The target is the ribosome maturation protein SDO1/SBDS C-terminal domain-containing protein from Rotaria sordida, possibly a single domain of it.

Target sequence: MRVQVTTPAKDVRKLKEEMNKLSIPLHTDNEEFLNSSMQLICSIDSRVFQELNTLLCSETRGQGQLELLSFRDVAEGDETLNDLHEEKIND

Starting binder sequence: SPPVSVKDLIKMAKKLLKEGVDPEVIAEAFAKKLAGMSDKKAKDILKEAKKNGDKEIMAMYLEVMAKGGSPKYRNLAKAYAVINLAQALLNQ

Backbone model:
């Protein structure tokens, strides 16, 4: 899954150091500086999601945000959803 | 990024719930994606879950609805509706 991490620019170095120290398995696809904030686009396994959120909250004093951007189709066998909820949502 | 369907978001919410992610964390991450979903669709999703949903997730939904009509809280409410249905499907 791809997520956007938004953090105050001042916290980016410490956040990256803690991600590396904890060996969080992620790949940073892009970084952009915007209005004193850094936006990191990261590729993660969904099992990393909670740990990444916890680290973000602790290192940015709750000012950081984690947003879902995209993911591959989830191959969960849920037959009750086969014909429902197929409408697309645009940002 | 290509558009995601409501179905895809329900499936991902179900996966994250199975992996032990807190509903609040899922809701915060999904909220912006659900901005394009209608309020009517959110109500239909809540009706679909019925008794099989989760009372704690419903309490979070109601709390956010009570905070009022900013885009932030509307989108969070939509996210909690999706997550509640995802939990209802796990409970079946």

None of these binders has been made or assayed, so all structures and effects on binding are computed predictions.

What happens when the starting binder takes the swaps M12L and E48A?

Prediction: Binding is improved, and this becomes the working design. In the binder's first helix, M12 rests against the target's F71 and V74. Leucine keeps both and also reaches the target's L68, so its branched side chain may suit this hydrophobic patch better. In the third helix, A48 gives up the hydrogen bond that E48 makes to the target's H85. Elsewhere, binder S5 gains a hydrogen bond to target E86, and binder K7 shifts from target N82 and H85 to L84. Because the swaps come together, neither can take the credit alone.

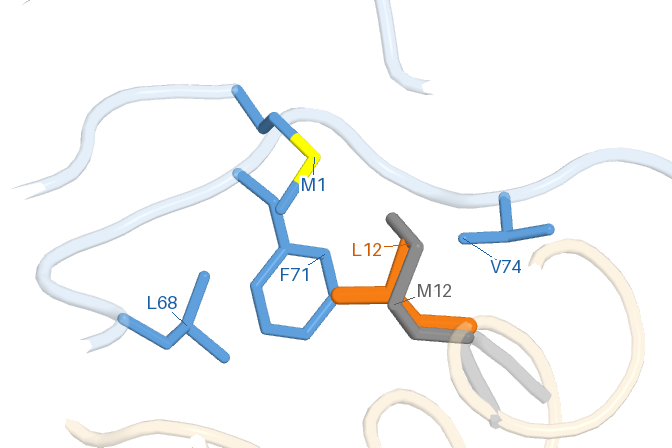
M12L is shown with target M1, L68, F71 and V74; in the close-ups, old side chains are gray, new ones orange and target residues blue. Here and below, any dashes link polar atoms that lie close in one sampled model; the text goes by what most predictions agree on, which may be fewer bonds.

How does the working design respond to I26M and K41G?

Prediction: The pair outperforms it by a wide margin in silico and is carried forward. In the binder's second helix, I26 has no lasting contact with the target, while methionine just grazes the target's F49. In the third helix, K41 lies against target L84 and E87 and hydrogen-bonds to the backbone of H85, whereas glycine only brushes E87. Binder V21 also loses touch with target Q50. Removing the lysine might give this stretch of the target more room, but the contacts do not explain so large a gain.

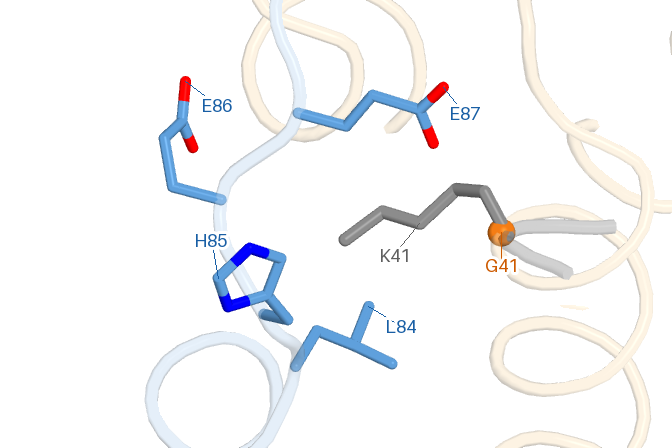
K41G is shown beside target L84, H85, E86 and E87.

What do K15L and K33R do?

Prediction: Binding is greatly reduced, so the working design stays. Binder K33, in the second helix, hydrogen-bonds to the backbone of target L69 and forms a salt bridge with D91. Arginine lies against target L68 and L69 but makes neither polar link, suggesting that positive charge alone is not enough here. In the first helix, leucine turns K15's faint contacts into a firmer one with target S46. Some contacts appear elsewhere, but binder P3, V4 and S5 lose theirs with target K88, F71 and E86, respectively.

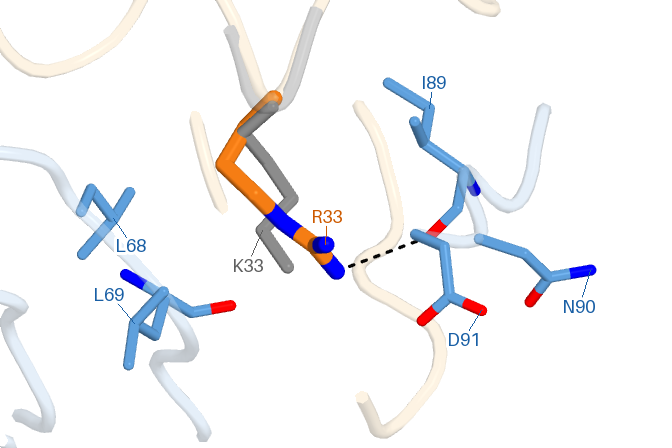
K33R is shown with target L68, L69, I89, N90 and D91.

What if the binder takes G41K and E56K?

Prediction: This design is far inferior by the score and is set aside. G41K restores the original lysine, but not its earlier contacts. Position 56, in the fourth helix, makes no lasting target contact with either charge. The binder shifts on the target, losing the backbone hydrogen bonds from its V4 and V6 to target I89 and E87, along with the bond from its S5 to E86. This fits a preference for glycine at 41, although the charge reversal at 56 could also be responsible.

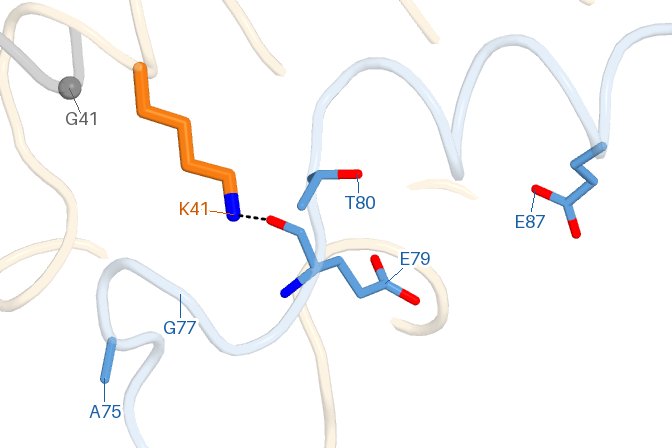
G41K is shown with target A75, G77, E79, T80 and E87.

How does a design with D8W and K33W fare?

Prediction: The swaps are computed to be highly unfavorable, with no reliable placement on the target, and are not kept. In the working design, the first helix's D8 touches target F71 and sits near the like-charged D73. Tryptophan would remove that repulsion but needs much more room. At binder position 33, it cannot replace lysine's salt bridge to target D91, a loss shared with the arginine variant.

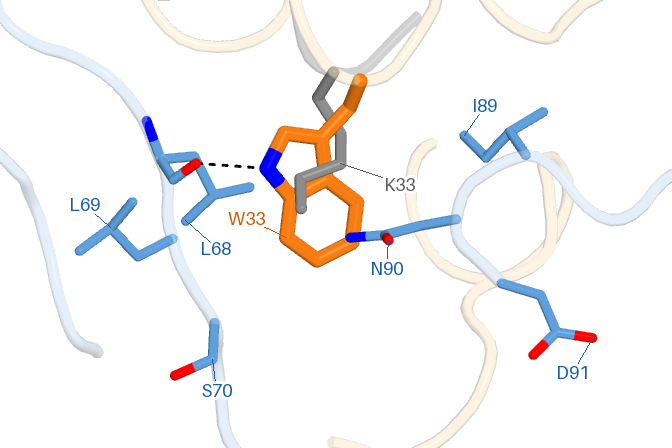
K33W is shown with target L68, L69, S70, I89, N90 and D91.

What comes of K11H and E19L, both in the first helix?

Prediction: Binding is sharply reduced, and the working design stands. Binder K11 lies against target V74 and L81. The shorter histidine leaves both, instead touching A75 and hydrogen-bonding to D78. Binder E19 hydrogen-bonds to target S46 and the backbone of R47; leucine stays against those residues but cannot make the bonds. A new salt bridge from binder K15 to target D73 does not make up the difference. The likely costs are lysine's long hydrocarbon reach and glutamate's polar tip.

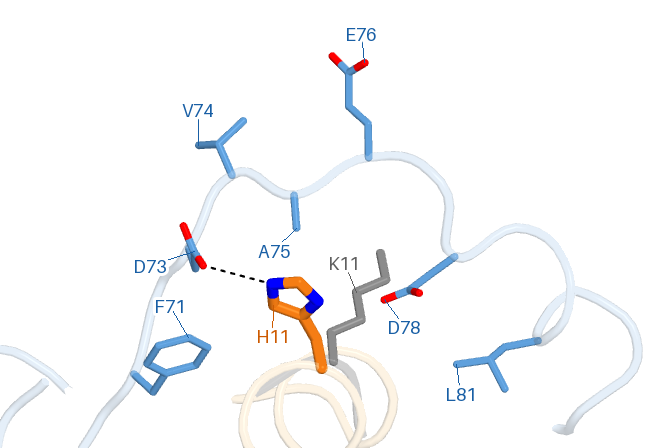
K11H is shown among target F71, D73, V74, A75, E76, D78 and L81.

What is the effect of S1L and A29L?

Prediction: The pair is predicted to weaken binding greatly and is dropped. At the binder's N-terminus, leucine loses S1's hydrogen bond to target D91 and only skims R2. In the second helix, A29 touches target F49 and makes a backbone hydrogen bond with L68. Leucine there contacts target F49, L66, E67 and L68, but the backbone bond disappears and the binder moves, also losing the bond between its V4 and target I89. The larger side chain may prevent the close approach that alanine allows.

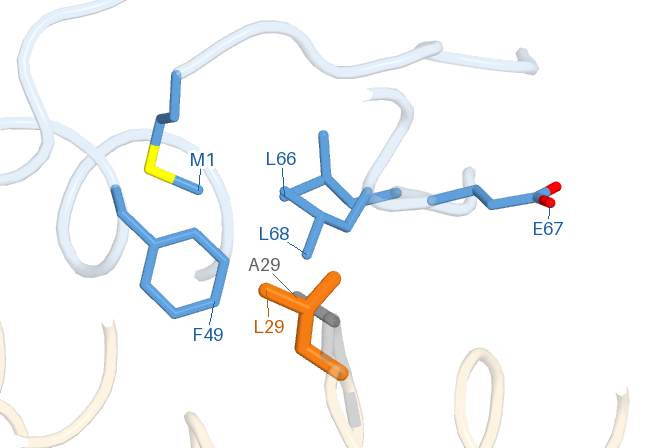
A29L is shown with target M1, F49, L66, E67 and L68.

How does the binder do with K18I and D22I?

Prediction: It underperforms badly in silico, with no dependable bound arrangement, so the working design remains. Binder K18, late in the first helix, forms a salt bridge with target E76 that isoleucine cannot make. Binder D22, in the following loop, hydrogen-bonds to target Q50 through its backbone. Isoleucine could in principle keep that bond, but aspartate often stabilizes the start of a helix, and replacing it may disturb the loop.

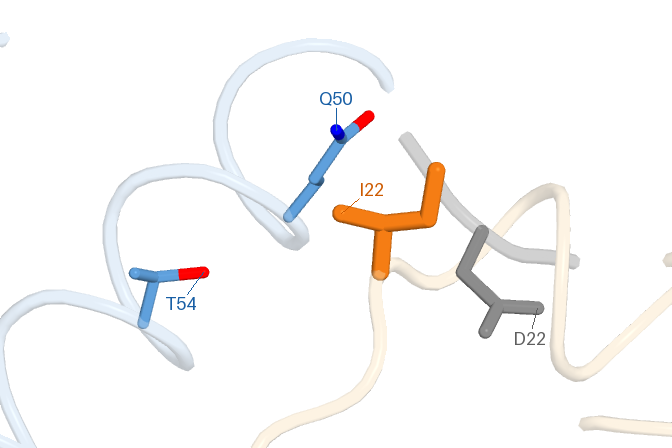
D22I is shown beside target Q50 and T54.

What about V4R and I10Y?

Prediction: These swaps are computed to be strongly unfavorable and are discarded; how the variant would sit on the target is uncertain. Binder V4, in the N-terminal loop, touches target F71 and pairs its backbone with I89. Binder I10, in the first helix, rests on target L81. Both are compact hydrophobic side chains meeting hydrophobic partners, so a long, charged arginine or a bulky tyrosine could plausibly spoil the fit.

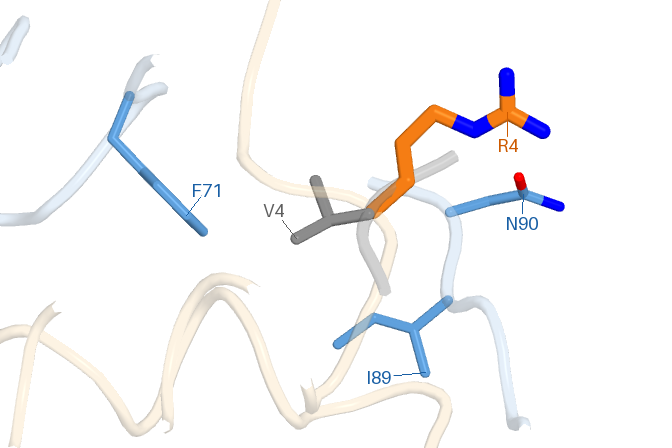
V4R is shown with target F71, I89 and N90, with the variant overlaid on the earlier design's pose.

What happens when D8M is paired with K11H?

Prediction: Binding is heavily reduced, the complex cannot be modelled with confidence, and neither swap is kept. Methionine at binder position 8 looks reasonable beside target F71 and would end the repulsion with D73. However, histidine again replaces the lysine that spans target V74 and L81. K11H has now appeared in two much weaker designs, which casts suspicion on it and leaves methionine's own effect unknown.

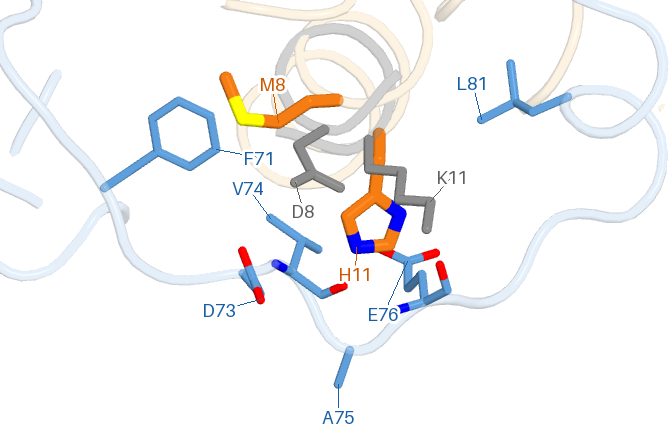
K11H and D8M are shown with target F71, D73, V74, A75, E76 and L81, superimposed on the earlier design's pose.

Where do K7T and G36F leave the binder?

Prediction: It is far inferior by the score, and the working design holds. Binder K7 reaches from the first helix to hydrogen-bond with the backbones of target L81 and L84, and also lies against E86. Threonine, probably too short, keeps only a contact with L81. In the loop after the second helix, G36 lightly touches target E87 and I89, while phenylalanine finds no steady partner. The hydrogen bonds from binder S5 and V6 to target E86 and E87 vanish too.

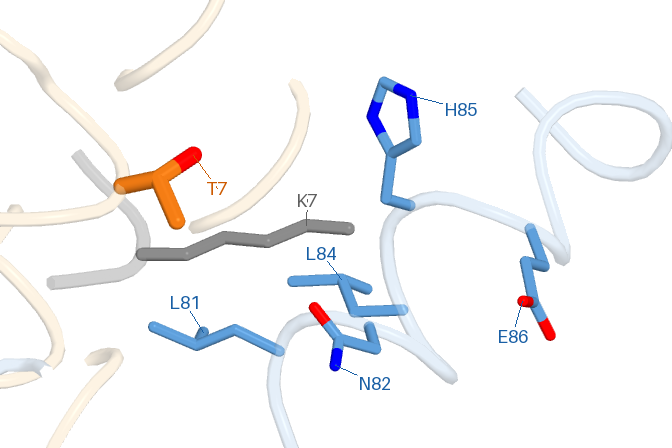
K7T is shown with target L81, N82, L84, H85 and E86.

What follows from F30W and L89F?

Prediction: The larger side chains are predicted to weaken binding severely, leaving no trustworthy model of the complex, and are not adopted. Binder F30, in the second helix, meets target L68. Binder L89, in the fifth helix, nestles against target D78, T80 and L81. Both swaps keep the hydrophobic character, so size or shape is the likelier problem, whether at the interface or within the binder's fold.

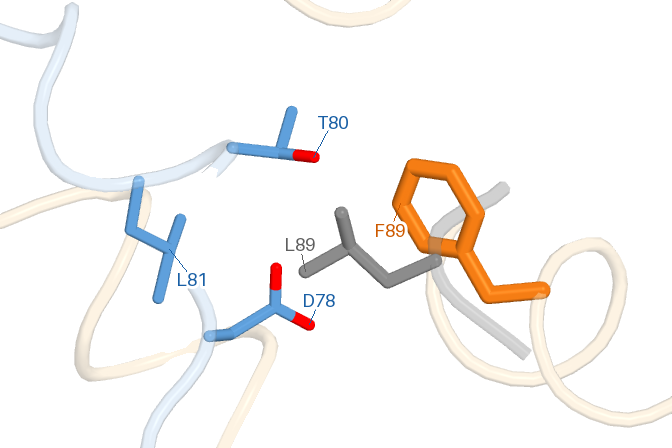
L89F is shown with target D78, T80 and L81, with the variant placed on the earlier design's pose.

How do D8N and L16T, both in the first helix, compare with the working design?

Prediction: They underperform it markedly in silico, give no reliable docking position, and are set aside. Asparagine removes the charge of binder D8 near target D73 with little change in size. Threonine shortens binder L16, which rests on target S46, and is less suited to a helix. No design that replaces D8 has helped, but each carries a second swap, so the aspartate is not shown to be essential.

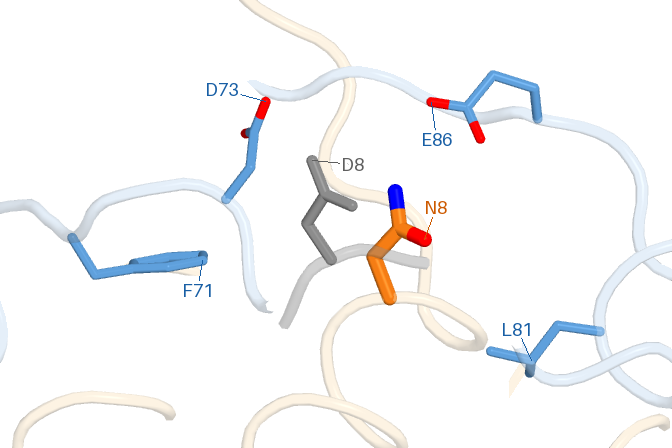
D8N is shown with target F71, D73, L81 and E86, overlaid on the earlier design's pose.

What do L16Q and V21D bring?

Prediction: Binding is much reduced and the binder's placement is unresolved, so both are dropped. Binder L16 sits against target S46, and V21, in the next loop, against F49. Aspartate would put a charge beside that aromatic ring, which is probably costly. Glutamine, like threonine before it, makes position 16 more polar, and both results are consistent with a preference for a hydrophobic residue there.

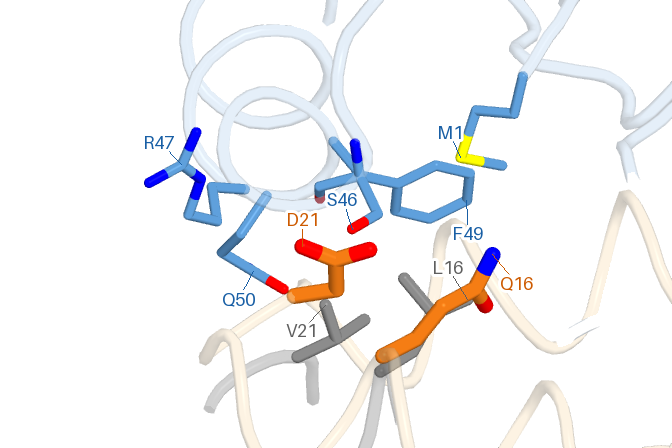
L16Q and V21D are shown with target M1, S46, R47, F49 and Q50, superimposed on the earlier design's pose.

What is the result of K15Q and D44N?

Prediction: The pair is computed to be very unfavorable, yields no convincing complex, and is not kept. Binder K15, in the first helix, only grazes target S46, V74 and E76, and D44, in the third, only grazes L84. Such slight contacts do not explain the outcome. Lysine's charge may help near the target's acidic loop, which would also fit the K15L result, but neither design isolates it.

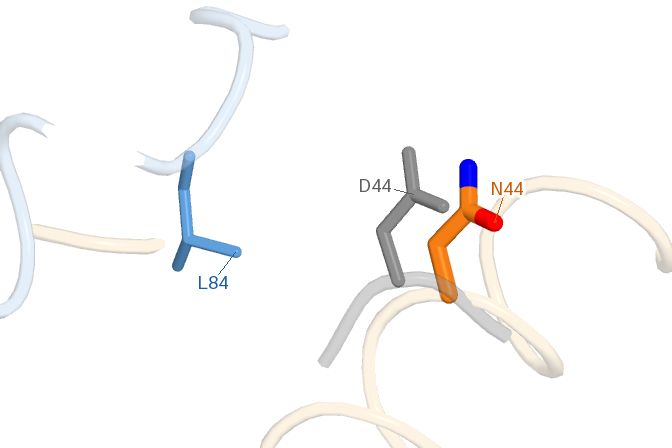
D44N is shown beside target L84, with the variant placed on the earlier design's pose.

How does the binder respond to L12V and D22Y?

Prediction: These swaps are predicted to weaken binding considerably, and the working design stays. Binder L12 reaches target L68, F71 and V74, whereas valine reaches only F71. Tyrosine at binder position 22 keeps the backbone hydrogen bond to target Q50 and adds side-chain contact with it. An underfilled hydrophobic patch is the most visible explanation, although losing aspartate may unsettle the loop, as suggested for D22I.

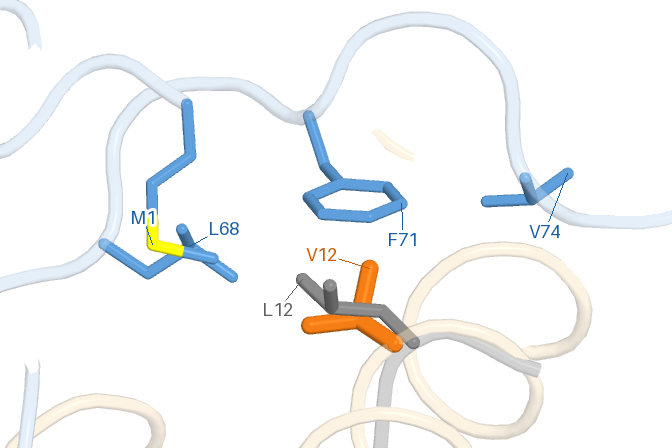
L12V is shown with target M1, L68, F71 and V74.

Which design comes out best overall?

The second design, carrying M12L, I26M, K41G and E48A, has a confidently modelled interface and is predicted to bind far better than the starting binder.

Final binder sequence: SPPVSVKDLIKLAKKLLKEGVDPEVMAEAFAKKLAGMSDKGAKDILKAAKKNGDKEIMAMYLEVMAKGGSPKYRNLAKAYAVINLAQALLNQ

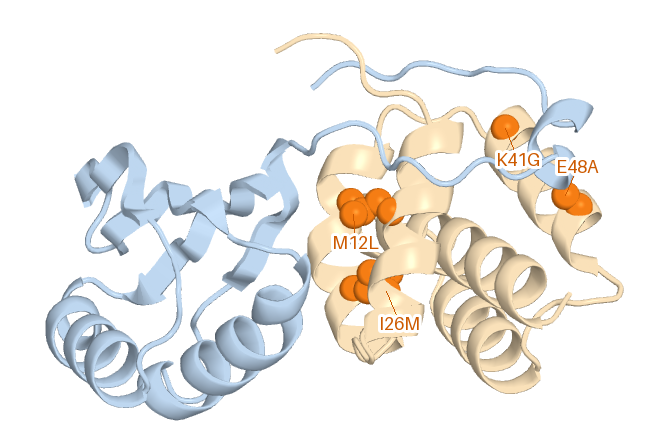
The final complex shows the target in pale blue and the binder in pale orange, with side chains that differ from the start as orange spheres.

What does this target want from a binder?

The predictions favor closely fitted hydrophobic side chains, although paired swaps make each single-position preference an inference. Binder V4, L9, L12 and F30 cover the target's L68, F71 and V74 patch, where leucine at 12 reaches further than methionine or valine. Binder V21, V25 and a small A29 meet target F49, L16 rests on S46, and I10 and L89 meet L81.

Around these, the predictions favor long polar side chains. Binder K7 bonds to the backbone of target L81 and L84, K11 lies along V74 and L81, and E19 bonds to S46 and R47. Binder K14, K18, K32 and K33 pair with the target's acidic E76, D78, E67 and D91. Backbone hydrogen bonds from binder V4, V6, D22 and A29 secure target I89, E87, Q50 and L68. The best design also has methionine at 26, glycine at 41 and alanine at 48.

The predictions argue against extra bulk at binder positions 4, 10, 29, 30 and 89, polar residues at 16 and 21, a shorter side chain at 12, and replacing the interface lysines, E19 or D22. Added contact is a poor guide when it comes at the expense of hydrogen bonds, especially those to the target's C-terminal tail.